User: The target is a phage tail protein, and the binder is an antibody Fv.

Target: MSKLEREAMATYLDSTFKRVVASASWVLVGDDIEDMSVELNPDTETTKNILGQTKTRDNGYEPSMDADPFYADPDNKLYPVLRDIALERKKGDACKTLMLEVIVEDTAATNHLAYVREVIVKPQSYGGDTAGLNIPFAVSEDGKFTKGYVSAASLKTGTPEFNEGAAPASDKSTSLA

Starting Fv: VH: QVQLQESGPGLVKPSETLSLTCTVSGFSRFPRAVHWVRQAPGKGLEWLGVIYVLLPGKYNTPFTSRLTISVDTSKNQFSLKLSSVTAADTAVYYCARQERGALDHWGQGTLVTVSS VL: EIVLTQSPDFQSVTPKEKVTITCRASQSVYKYLHWYQQKPDQSPKLLIKHATTLESGIPSRFSGSGSGTDFTLTINSLEAEDAATYYCQQWRGYPRTFGQGTKLEIK

This is the structural model for those sequences.
């Protein structure tokens, strides 16, 4: 058995806010891909995102108190939508979009495990002094998801392509034999 | 132990292209990302950019037209090319591994002097 | 771009003193701030990550504190080998930026 590689995760939000997977415009949340650590807890599964934020998915409730907000800068495709949500005090379905999470278990794999889920995006502020250059926001989820994969090639382009269902059989054992 | 080592020519003429290599050895897994940072003599650290094996890289704004960072996993190497150099590009150049959101291993650095 | 301003630029210190270096960010970086030590003619070395977490192998006399815009690196009971330049770096956004550095010299 080869040495186990550490898992890593990349998280994207659909900047269209249309909640249609086929037309999603994925924007990376945070700035990079990082190692993912899975902490065993009898009541929860905890993961860390790109910025080291702790995420709790048990029971489908909002992230734990340790989670810091994500940020959208003025140059980010999310910024106009978050700005409009905040300034127009939008609620309900207008705050809902899709989130794509790509789980990298083996960097040599041709396909990576991925999940798409509906999320509620909550801008935490707009305007103010120095913080007015970006919009901090939180993401919460209801526990529903679609399992699939993202090819390594599409991930590298910066515009990942989500495919529902299991990866093609030829990819199942390439990196873990 | 874990090792990053920069190499390349120490002297480059103005207007030419500076080319550097960062050779990787001794890690339990190949780095997912390497950053390049430079330091002009007597000055502070300047971040140049990052290359990811799996994701698109990013460059510091002043360098977007002149800088190319690349990786060749078959050779265990990361590379930097900086075109159209001037005396302002004289610096010690470092490569550094990103791990858990920080630069936890740095190469020893290589001095590049831009002079006629 | 997030600007980091360190204070002081330079400090001459006596062994065994407590030394405090500050780093102020032009906008909030939350906990995403790191500290590096660079001794003369050496590469930078990671000391503190995410504002407060001491890197493995770093002496416990080093500690970090702060969040948001104001951060502090503290050296309790300075030793001679701590003569170096110290840099903060933010990891909240691109470009990754460093402070201008704080040089400590031993009297």
């Amino acid at each position: 058995m080869s040495k186990l590689e550490r898992e890593a995760m990349a998280t994207y939000l659909d900047s269209t806010f249309k909640r249609v997977v086929a037309s999603a415009s994925w924007v990376l949340v945070g700035d990079d891909i990082e190692d993912m650590s899975v902490e065993l807890n009898p009541d929860t599964e905890t993961t860390k995102n790109i910025l080291g934020q702790t995420k709790t998915r048990d029971n489908g409730y909002e992230p734990s108190m340790d989670a810091d907000p994500f940020y959208a800068d003025p140059d980010n495709k999310l910024y106009p939508v978050l700005r409009d949500i905040a300034l127009e005090r939008k609620k309900g379905d207008a705050c809902k979009t899709l989130m794509l999470e790509v789980i990298v278990e083996d960097t040599a794999a041709t396909n990576h495990l991925a999940y798409v889920r509906e999320v509620i995006v909550k801008p935490q502020s707009y305007g103010g002094d120095t913080a007015g250059l970006n919009i901090p926001f939180a993401v919460s989820e209801d526990g529903k998801f679609t399992k699939g994969y993202v090819s390594a090639a599409s991930l590298k382009t910066g515009t990942p392509e989500f495919n529902e269902g299991a990866a093609p059989a030829s990819d199942k054992s390439t990196s873990l034999a | 132990q874990v090792q990053l080592q920069e190499s390349g020519p120490g002297l480059v003429k103005p207007s030419e292209t500076l080319s550097l290599t960062c050779t990787v050895s001794g890690f339990s897994r190949f780095p997912r990302a390497v950053h390049w940072v430079r330091q002009a003599p007597g000055k502070g650290l300047e971040w140049l950019g990052v290359i990811y094996v799996l994701l698109p890289g990013k460059y510091n704004t002043p360098f977007t037209s002149r800088l190319t960072i690349s990786v060749d996993t078959s050779k265990n190497q990361f590379s930097l090319k900086l075109s159209s150099v001037t005396a302002a590009d004289t610096a010690v150049y470092y490569c550094a591994r990103q791990e858990r959101g920080a630069l936890d291993h740095w190469g020893q650095g290589t001095l590049v002097t831009v002079s006629s | 771009e997030i600007v980091l301003t360190q204070s002081p630029d330079f400090q001459s210190v006596t062994p065994k003193e407590k030394v405090t270096i500050t780093c102020r960010a032009s906008q909030s970086v939350y906990k995403y701030l790191h500290w590096y030590q660079q001794k003369p003619d050496q590469s930078p070395k990671l000391l503190i990550k995410h504002a407060t977490t001491l890197e493995s192998g770093i002496p416990s006399r080093f500690s970090g504190s702060g969040s948001g815009t104001d951060f502090t690196l503290t050296i309790n009971s300075l030793e001679a080998e701590d003569a170096a330049t110290y840099y903060c770096q933010q990891w909240r956004g691109y470009p990754r930026t460093f402070g201008q550095g704080t040089k400590l010299e031993i009297k």

What is the site like?

Reply: It is largely loops, with some strand and helix. Acidic target residues such as Asp31, Asp32 and Asp35 lie alongside basic Arg6 and Lys156 and nonpolar Ile33 and Val104. Every structure and binding effect here is a computational prediction, not a measurement. Numbering runs sequentially along each chain, and antibody residues are marked heavy or light. The reference is the best design so far, initially your starting Fv.

User: Is the heavy Glu99 to Tyr variant a tighter or looser binder than the reference?

Reply: Looser, by prediction. Heavy Glu99, in CDR-H3, forms a salt bridge with target Arg6, despite sitting near target Asp35. That bridge may matter in this design, but the variant cannot be placed reliably, so its contacts are unknown.

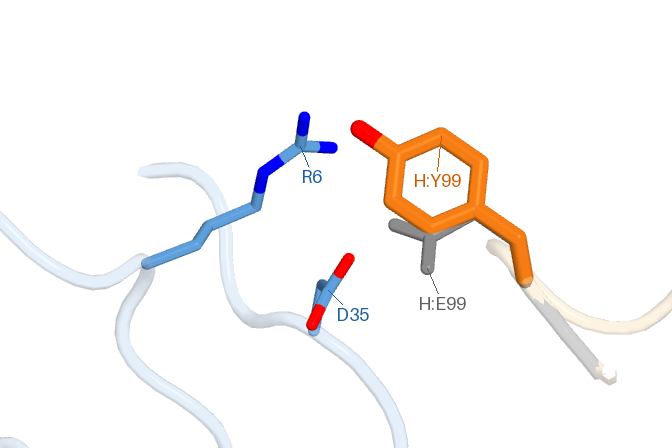
Heavy Glu99 to Tyr, overlaid on the reference pose near target Arg6 and Asp35, with the old side chain gray, the new orange and target residues blue. In every panel, a dashed line is a polar contact in that particular model; the text goes by what most predictions agree on, which may be fewer bonds.

User: With heavy Glu99 to Lys, is binding tightened or loosened?

Reply: Loosened, the prediction suggests. Lysine would replace the attraction to target Arg6 with repulsion. That is only an inference, since again no dependable pose emerges.

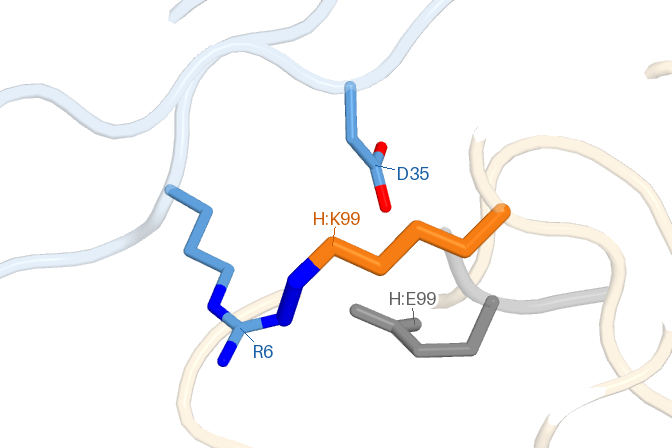
Heavy Glu99 to Lys, with target Arg6 and Asp35.

User: I need a binder at least as good as the reference. Does heavy Tyr52 to Glu clear that bar?

Reply: No, it is predicted to fall short. Heavy Tyr52, in CDR-H2, rests against target Asp32, and its backbone hydrogen-bonds to target Lys156. The variant's placement is uncertain, but a carboxylate beside that aspartate is plausibly repelled.

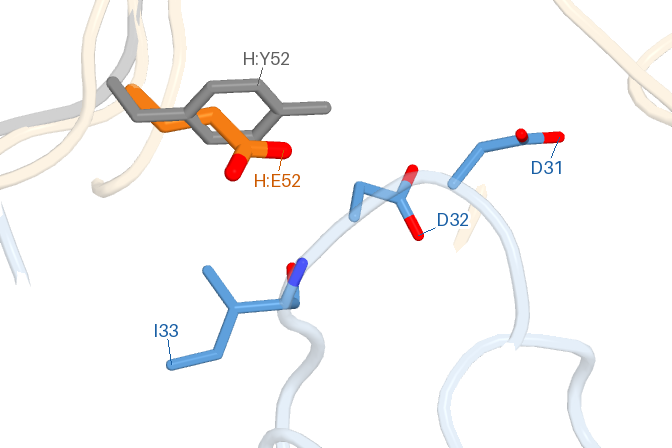
Heavy Tyr52 to Glu, overlaid on the reference pose near target Asp31, Asp32 and Ile33.

User: Does light Tyr30 to Ile give a tighter or looser binder?

Reply: A looser one, as computed. Light Tyr30, in CDR-L1, lies against target Pro69 and Tyr71. A smaller, branched side chain probably covers those rings less well, though there is no trustworthy pose to show it.

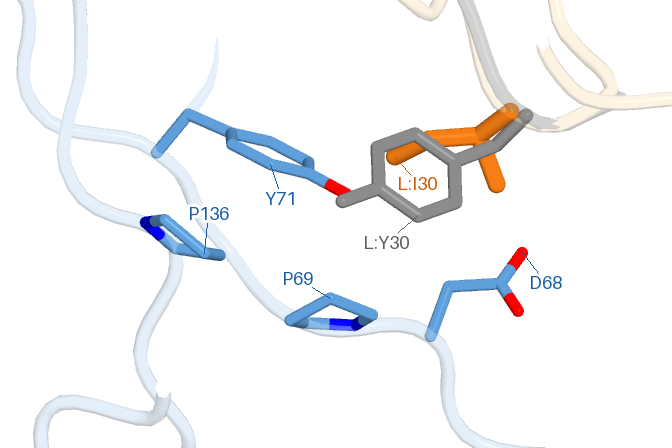
Light Tyr30 to Ile, overlaid on the reference pose near target Asp68, Pro69 and Tyr71.

User: Does heavy Gly57 to Asp tighten or loosen binding?

Reply: It is predicted to tighten it. The CDR-H2 glycine makes no consistent contact, whereas aspartate forms a salt bridge with target Lys156. The Fv shifts, and heavy Val53 and Leu54 lose backbone hydrogen bonds to that lysine, while heavy Arg32 loses its bond to the target Arg6 backbone. The new charge pair apparently outweighs these losses. This variant becomes the reference.

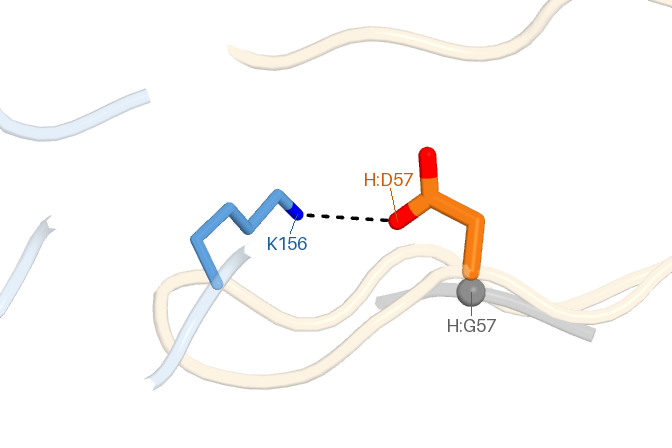
Heavy Gly57 to Asp, with target Lys156.

User: Is heavy Arg32 to Pro at least as good as this reference?

Reply: Yes, its predicted binding roughly matches. Heavy Arg32, in CDR-H1, now hydrogen-bonds to the target Glu7 backbone and touches target Ala8 and Ile33. Proline keeps only the Ile33 contact, but the pose moves, bringing heavy Phe30 against target Thr107 and heavy Leu54 against target His112. Gains and losses may cancel. The reference stays.

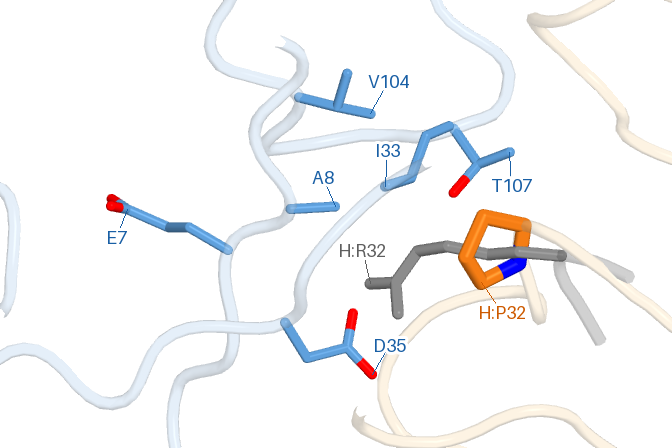
Heavy Arg32 to Pro, with target Glu7, Ala8, Ile33 and Thr107.

User: And heavy Arg32 to Leu: tighter or looser?

Reply: Tighter, as modelled. Leucine gives up the contacts with target Glu7 and Ala8 and settles against target Ile33 and Thr107. As the Fv shifts, heavy Arg29 bonds to the target Arg6 backbone, and heavy Phe30 engages target Thr107. Proline also removes the charge and recruits heavy Phe30, so leucine's advantage may lie in its longer nonpolar reach or the new heavy Arg29 bond. Heavy Leu32 joins Asp57 in the reference.

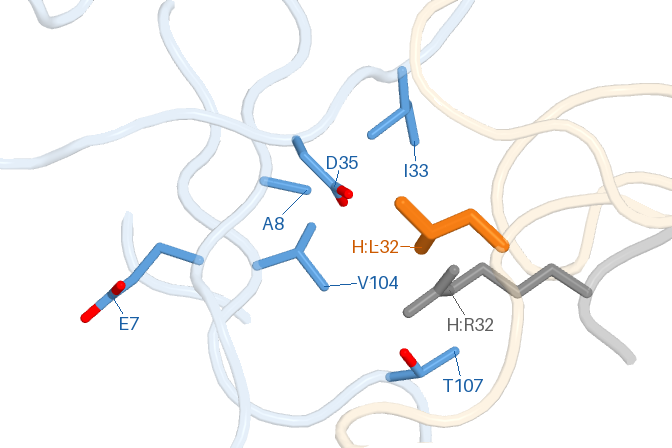
Heavy Arg32 to Leu, with target Glu7, Ala8, Ile33 and Thr107.

User: On this background, does heavy Glu99 to Tyr tighten or loosen binding?

Reply: It tightens it, according to the prediction. The salt bridge with target Arg6 goes, but a ring now rests against target Asp35 in place of a like charge. Heavy Arg100 no longer sits near the positive target Arg6. Heavy Arg29, Leu32 and Tyr52 gain packing with target Glu105, Ala8 and Ile33 respectively, although heavy Leu32 leaves target Thr107 and heavy Leu54 leaves target Ile33.

The same substitution fares worse in the starting Fv, so its value depends on context. Perhaps the pose reached with heavy Asp57 and Leu32 makes the bridge dispensable. Heavy Tyr99 is carried forward.

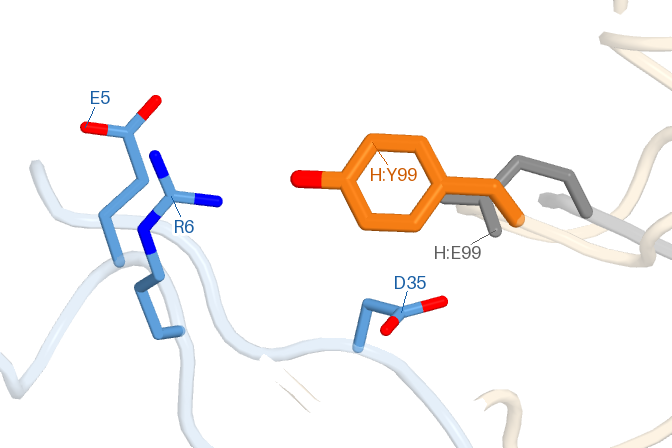
Heavy Glu99 to Tyr, with target Glu5, Arg6 and Asp35.

User: Does heavy Arg29 to His meet the standard of the updated reference?

Reply: No, predicted binding falls far short. Heavy Arg29 bonds to the target Arg6 backbone, pairs with target Asp35 and leans on target Glu105. Histidine instead touches target Glu5 and bonds to its backbone, while heavy Phe30 and Leu32 lose target Thr107 and Ala8. A shorter, mostly neutral side chain seems unable to hold CDR-H1 in the same place.

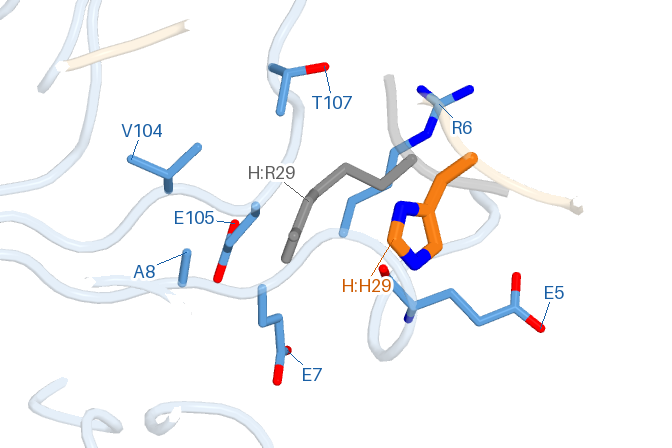
Heavy Arg29 to His, with target Glu5, Arg6, Glu105 and Thr107.

User: Is heavy Phe30 to Gly tighter or looser?

Reply: Looser, by computation. Heavy Phe30 packs against target Thr107 and hydrogen-bonds to it through the backbone, whereas glycine only grazes it. The heavy Arg29 backbone picks up bonds to that threonine, but heavy Tyr52 loses target Ile33. Lost packing and a more flexible loop are likely costs.

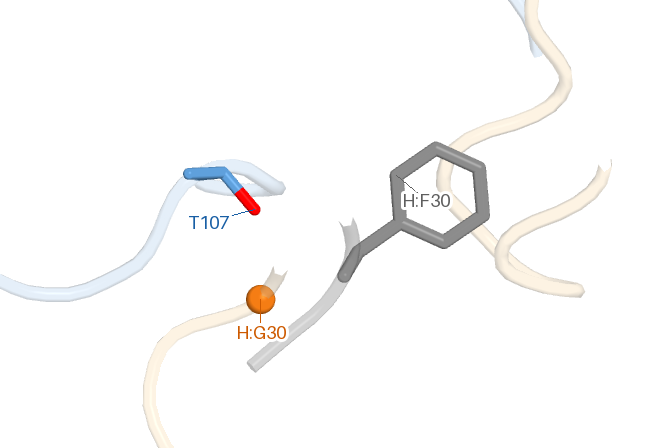
Heavy Phe30 to Gly, with target Thr107.

User: With heavy Leu55 to Phe, is binding tightened or loosened?

Reply: Greatly loosened, in the prediction. Heavy Leu55 nestles against target Leu28, Asp32 and Ile33. Phenylalanine keeps the backbone bond to target Lys156 but packs against target Ala10 and Leu28. Heavy Tyr52 and Pro56 lose target Ile33 and Thr157, and heavy Arg100 loses its backbone bond to target Asp35. The bulkier ring probably fits poorly and unsettles its surroundings.

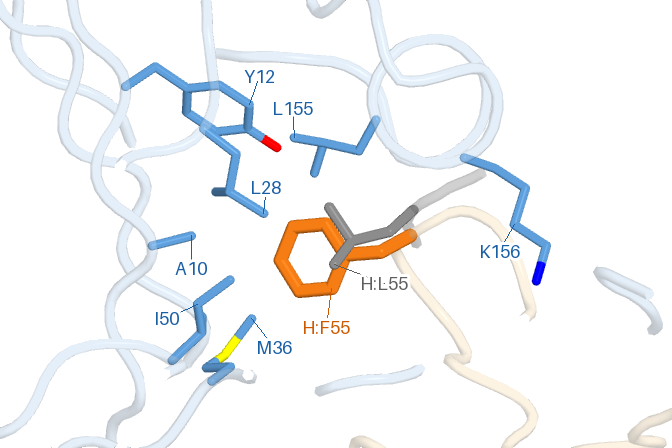
Heavy Leu55 to Phe, with target Ala10, Leu28 and Lys156.

User: Does heavy Pro56 to Asn at least match the reference?

Reply: No, it is expected to bind far more weakly. Heavy Pro56 lies along target Lys156, Thr157 and Gly158. Asparagine makes a backbone bond with the lysine but packs only against the glycine. The Fv moves, and heavy Arg29 and Phe30 lose hydrogen bonds, suggesting that proline's rigid ring helps position more than its own loop.

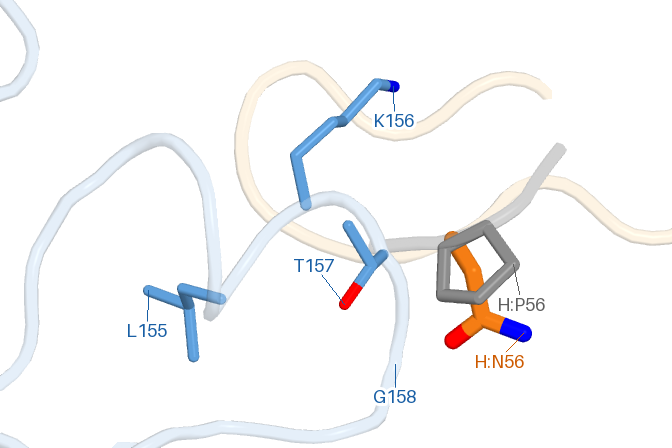
Heavy Pro56 to Asn, with target Lys156, Thr157 and Gly158.

User: Is the heavy Arg29 to Asp variant tighter or looser?

Reply: Much looser, as predicted. In a shifted pose, aspartate touches target Leu4 and Glu5 and bonds to the backbone of target Glu5 and Arg6. However, the bridge to target Asp35 disappears, and the new charge sits near that of target Glu5. As with histidine, heavy Phe30 and Leu32 lose contacts, which points to a need for arginine's length and charge.

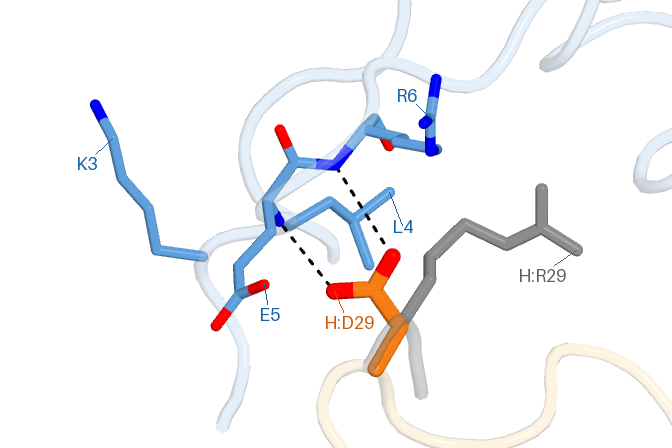
Heavy Arg29 to Asp, with the reference overlaid on the variant's pose near target Leu4, Glu5 and Arg6.

User: Does light Gly93 to Asn tighten or loosen binding?

Reply: Seemingly neither, going by the prediction. Both residues merely brush target Asp31 from CDR-L3, so the added amide appears to have little to do. The substitution is not kept.

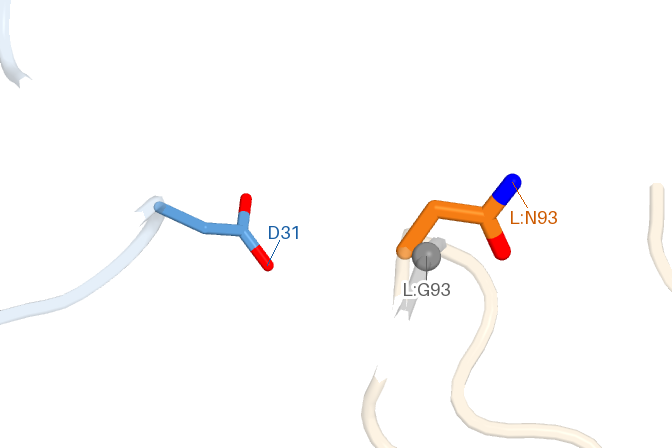
Light Gly93 to Asn, with target Asp31.

User: Does heavy Arg100 to Thr clear the bar set by the reference?

Reply: Yes, it about equals it in computed binding. Threonine loses arginine's packing against target Asp35 but preserves the backbone hydrogen bond to it, which may be the more useful contact. The reference keeps arginine.

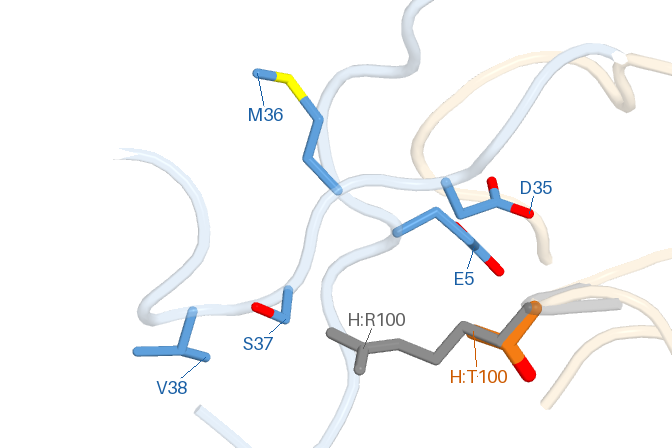
Heavy Arg100 to Thr, with target Asp35, Met36 and Ser37.

User: Does heavy Val53 to Gln make a tighter or looser binder?

Reply: Looser, as modelled. Both side chains touch target Thr107, so the direct contact does not explain it. Heavy Arg29, Phe30 and framework Thr73 lose packing with target Glu105, Thr107 and Ala108 respectively, perhaps because the longer, polar glutamine crowds that loop.

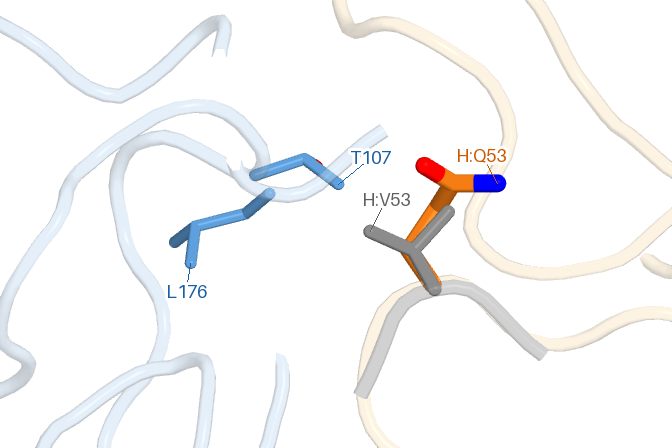
Heavy Val53 to Gln, with target Thr107 and Leu176.

User: With heavy Pro56 to Ile, is binding tightened or loosened?

Reply: Sharply loosened, by prediction. Isoleucine still touches target Thr157 and Gly158 but loses target Lys156. Light Tyr30 gains target Asn134, while heavy Arg29, Phe30 and Tyr52 all lose contacts. Since polar and nonpolar replacements both fare badly, proline's shape and backbone constraint are probably what count.

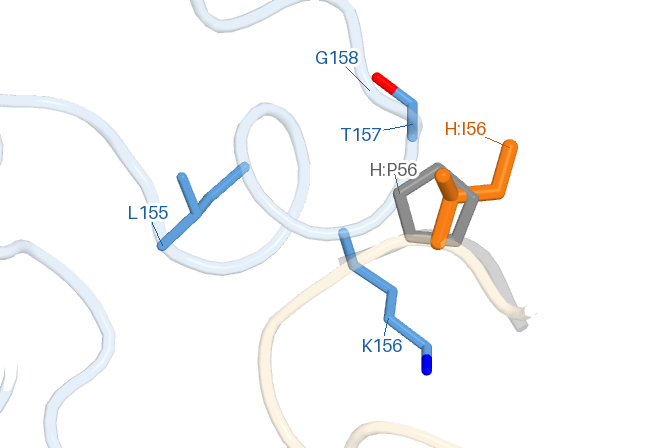
Heavy Pro56 to Ile, with target Lys156, Thr157 and Gly158.

User: Which design is best overall?

Reply: The one combining heavy Gly57 to Asp, Arg32 to Leu and Glu99 to Tyr. It is predicted to bind far better than the start, with a confidently modelled interface.

Final Fv: VH: QVQLQESGPGLVKPSETLSLTCTVSGFSRFPLAVHWVRQAPGKGLEWLGVIYVLLPDKYNTPFTSRLTISVDTSKNQFSLKLSSVTAADTAVYYCARQYRGALDHWGQGTLVTVSS VL: EIVLTQSPDFQSVTPKEKVTITCRASQSVYKYLHWYQQKPDQSPKLLIKHATTLESGIPSRFSGSGSGTDFTLTINSLEAEDAATYYCQQWRGYPRTFGQGTKLEIK

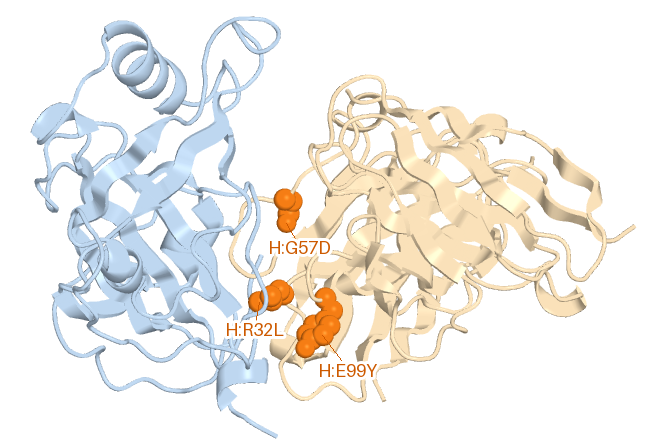
The whole final complex, with the target pale blue, the Fv pale orange and side chains that differ from the start as orange spheres.

User: What does this target want from a binder?

Reply: In CDR-H1, the predictions favor a long, positive heavy Arg29 reaching target Asp35, a bulky heavy Phe30 against target Thr107, and a nonpolar heavy Leu32 by target Ile33. In CDR-H2, they favor aromatic heavy Tyr52 and aliphatic heavy Leu55 over target Asp32 and Ile33, a compact heavy Val53, and rigid heavy Pro56 with acidic heavy Asp57 at target Lys156. Heavy Tyr99 suits target Asp35 once heavy Asp57 and Leu32 are present. Light Tyr30 supplies a ring against target Tyr71, while light Lys31, Arg92 and Arg96 pair with target aspartates, though no variant tests those pairs.

The predictions disfavor histidine or aspartate at heavy 29, glycine at heavy 30, glutamate at heavy 52, glutamine at heavy 53, phenylalanine at heavy 55 and either replacement of heavy Pro56. In the starting Fv, they also disfavor lysine at heavy 99 and isoleucine at light 30. Light 93 and heavy 100 look more tolerant.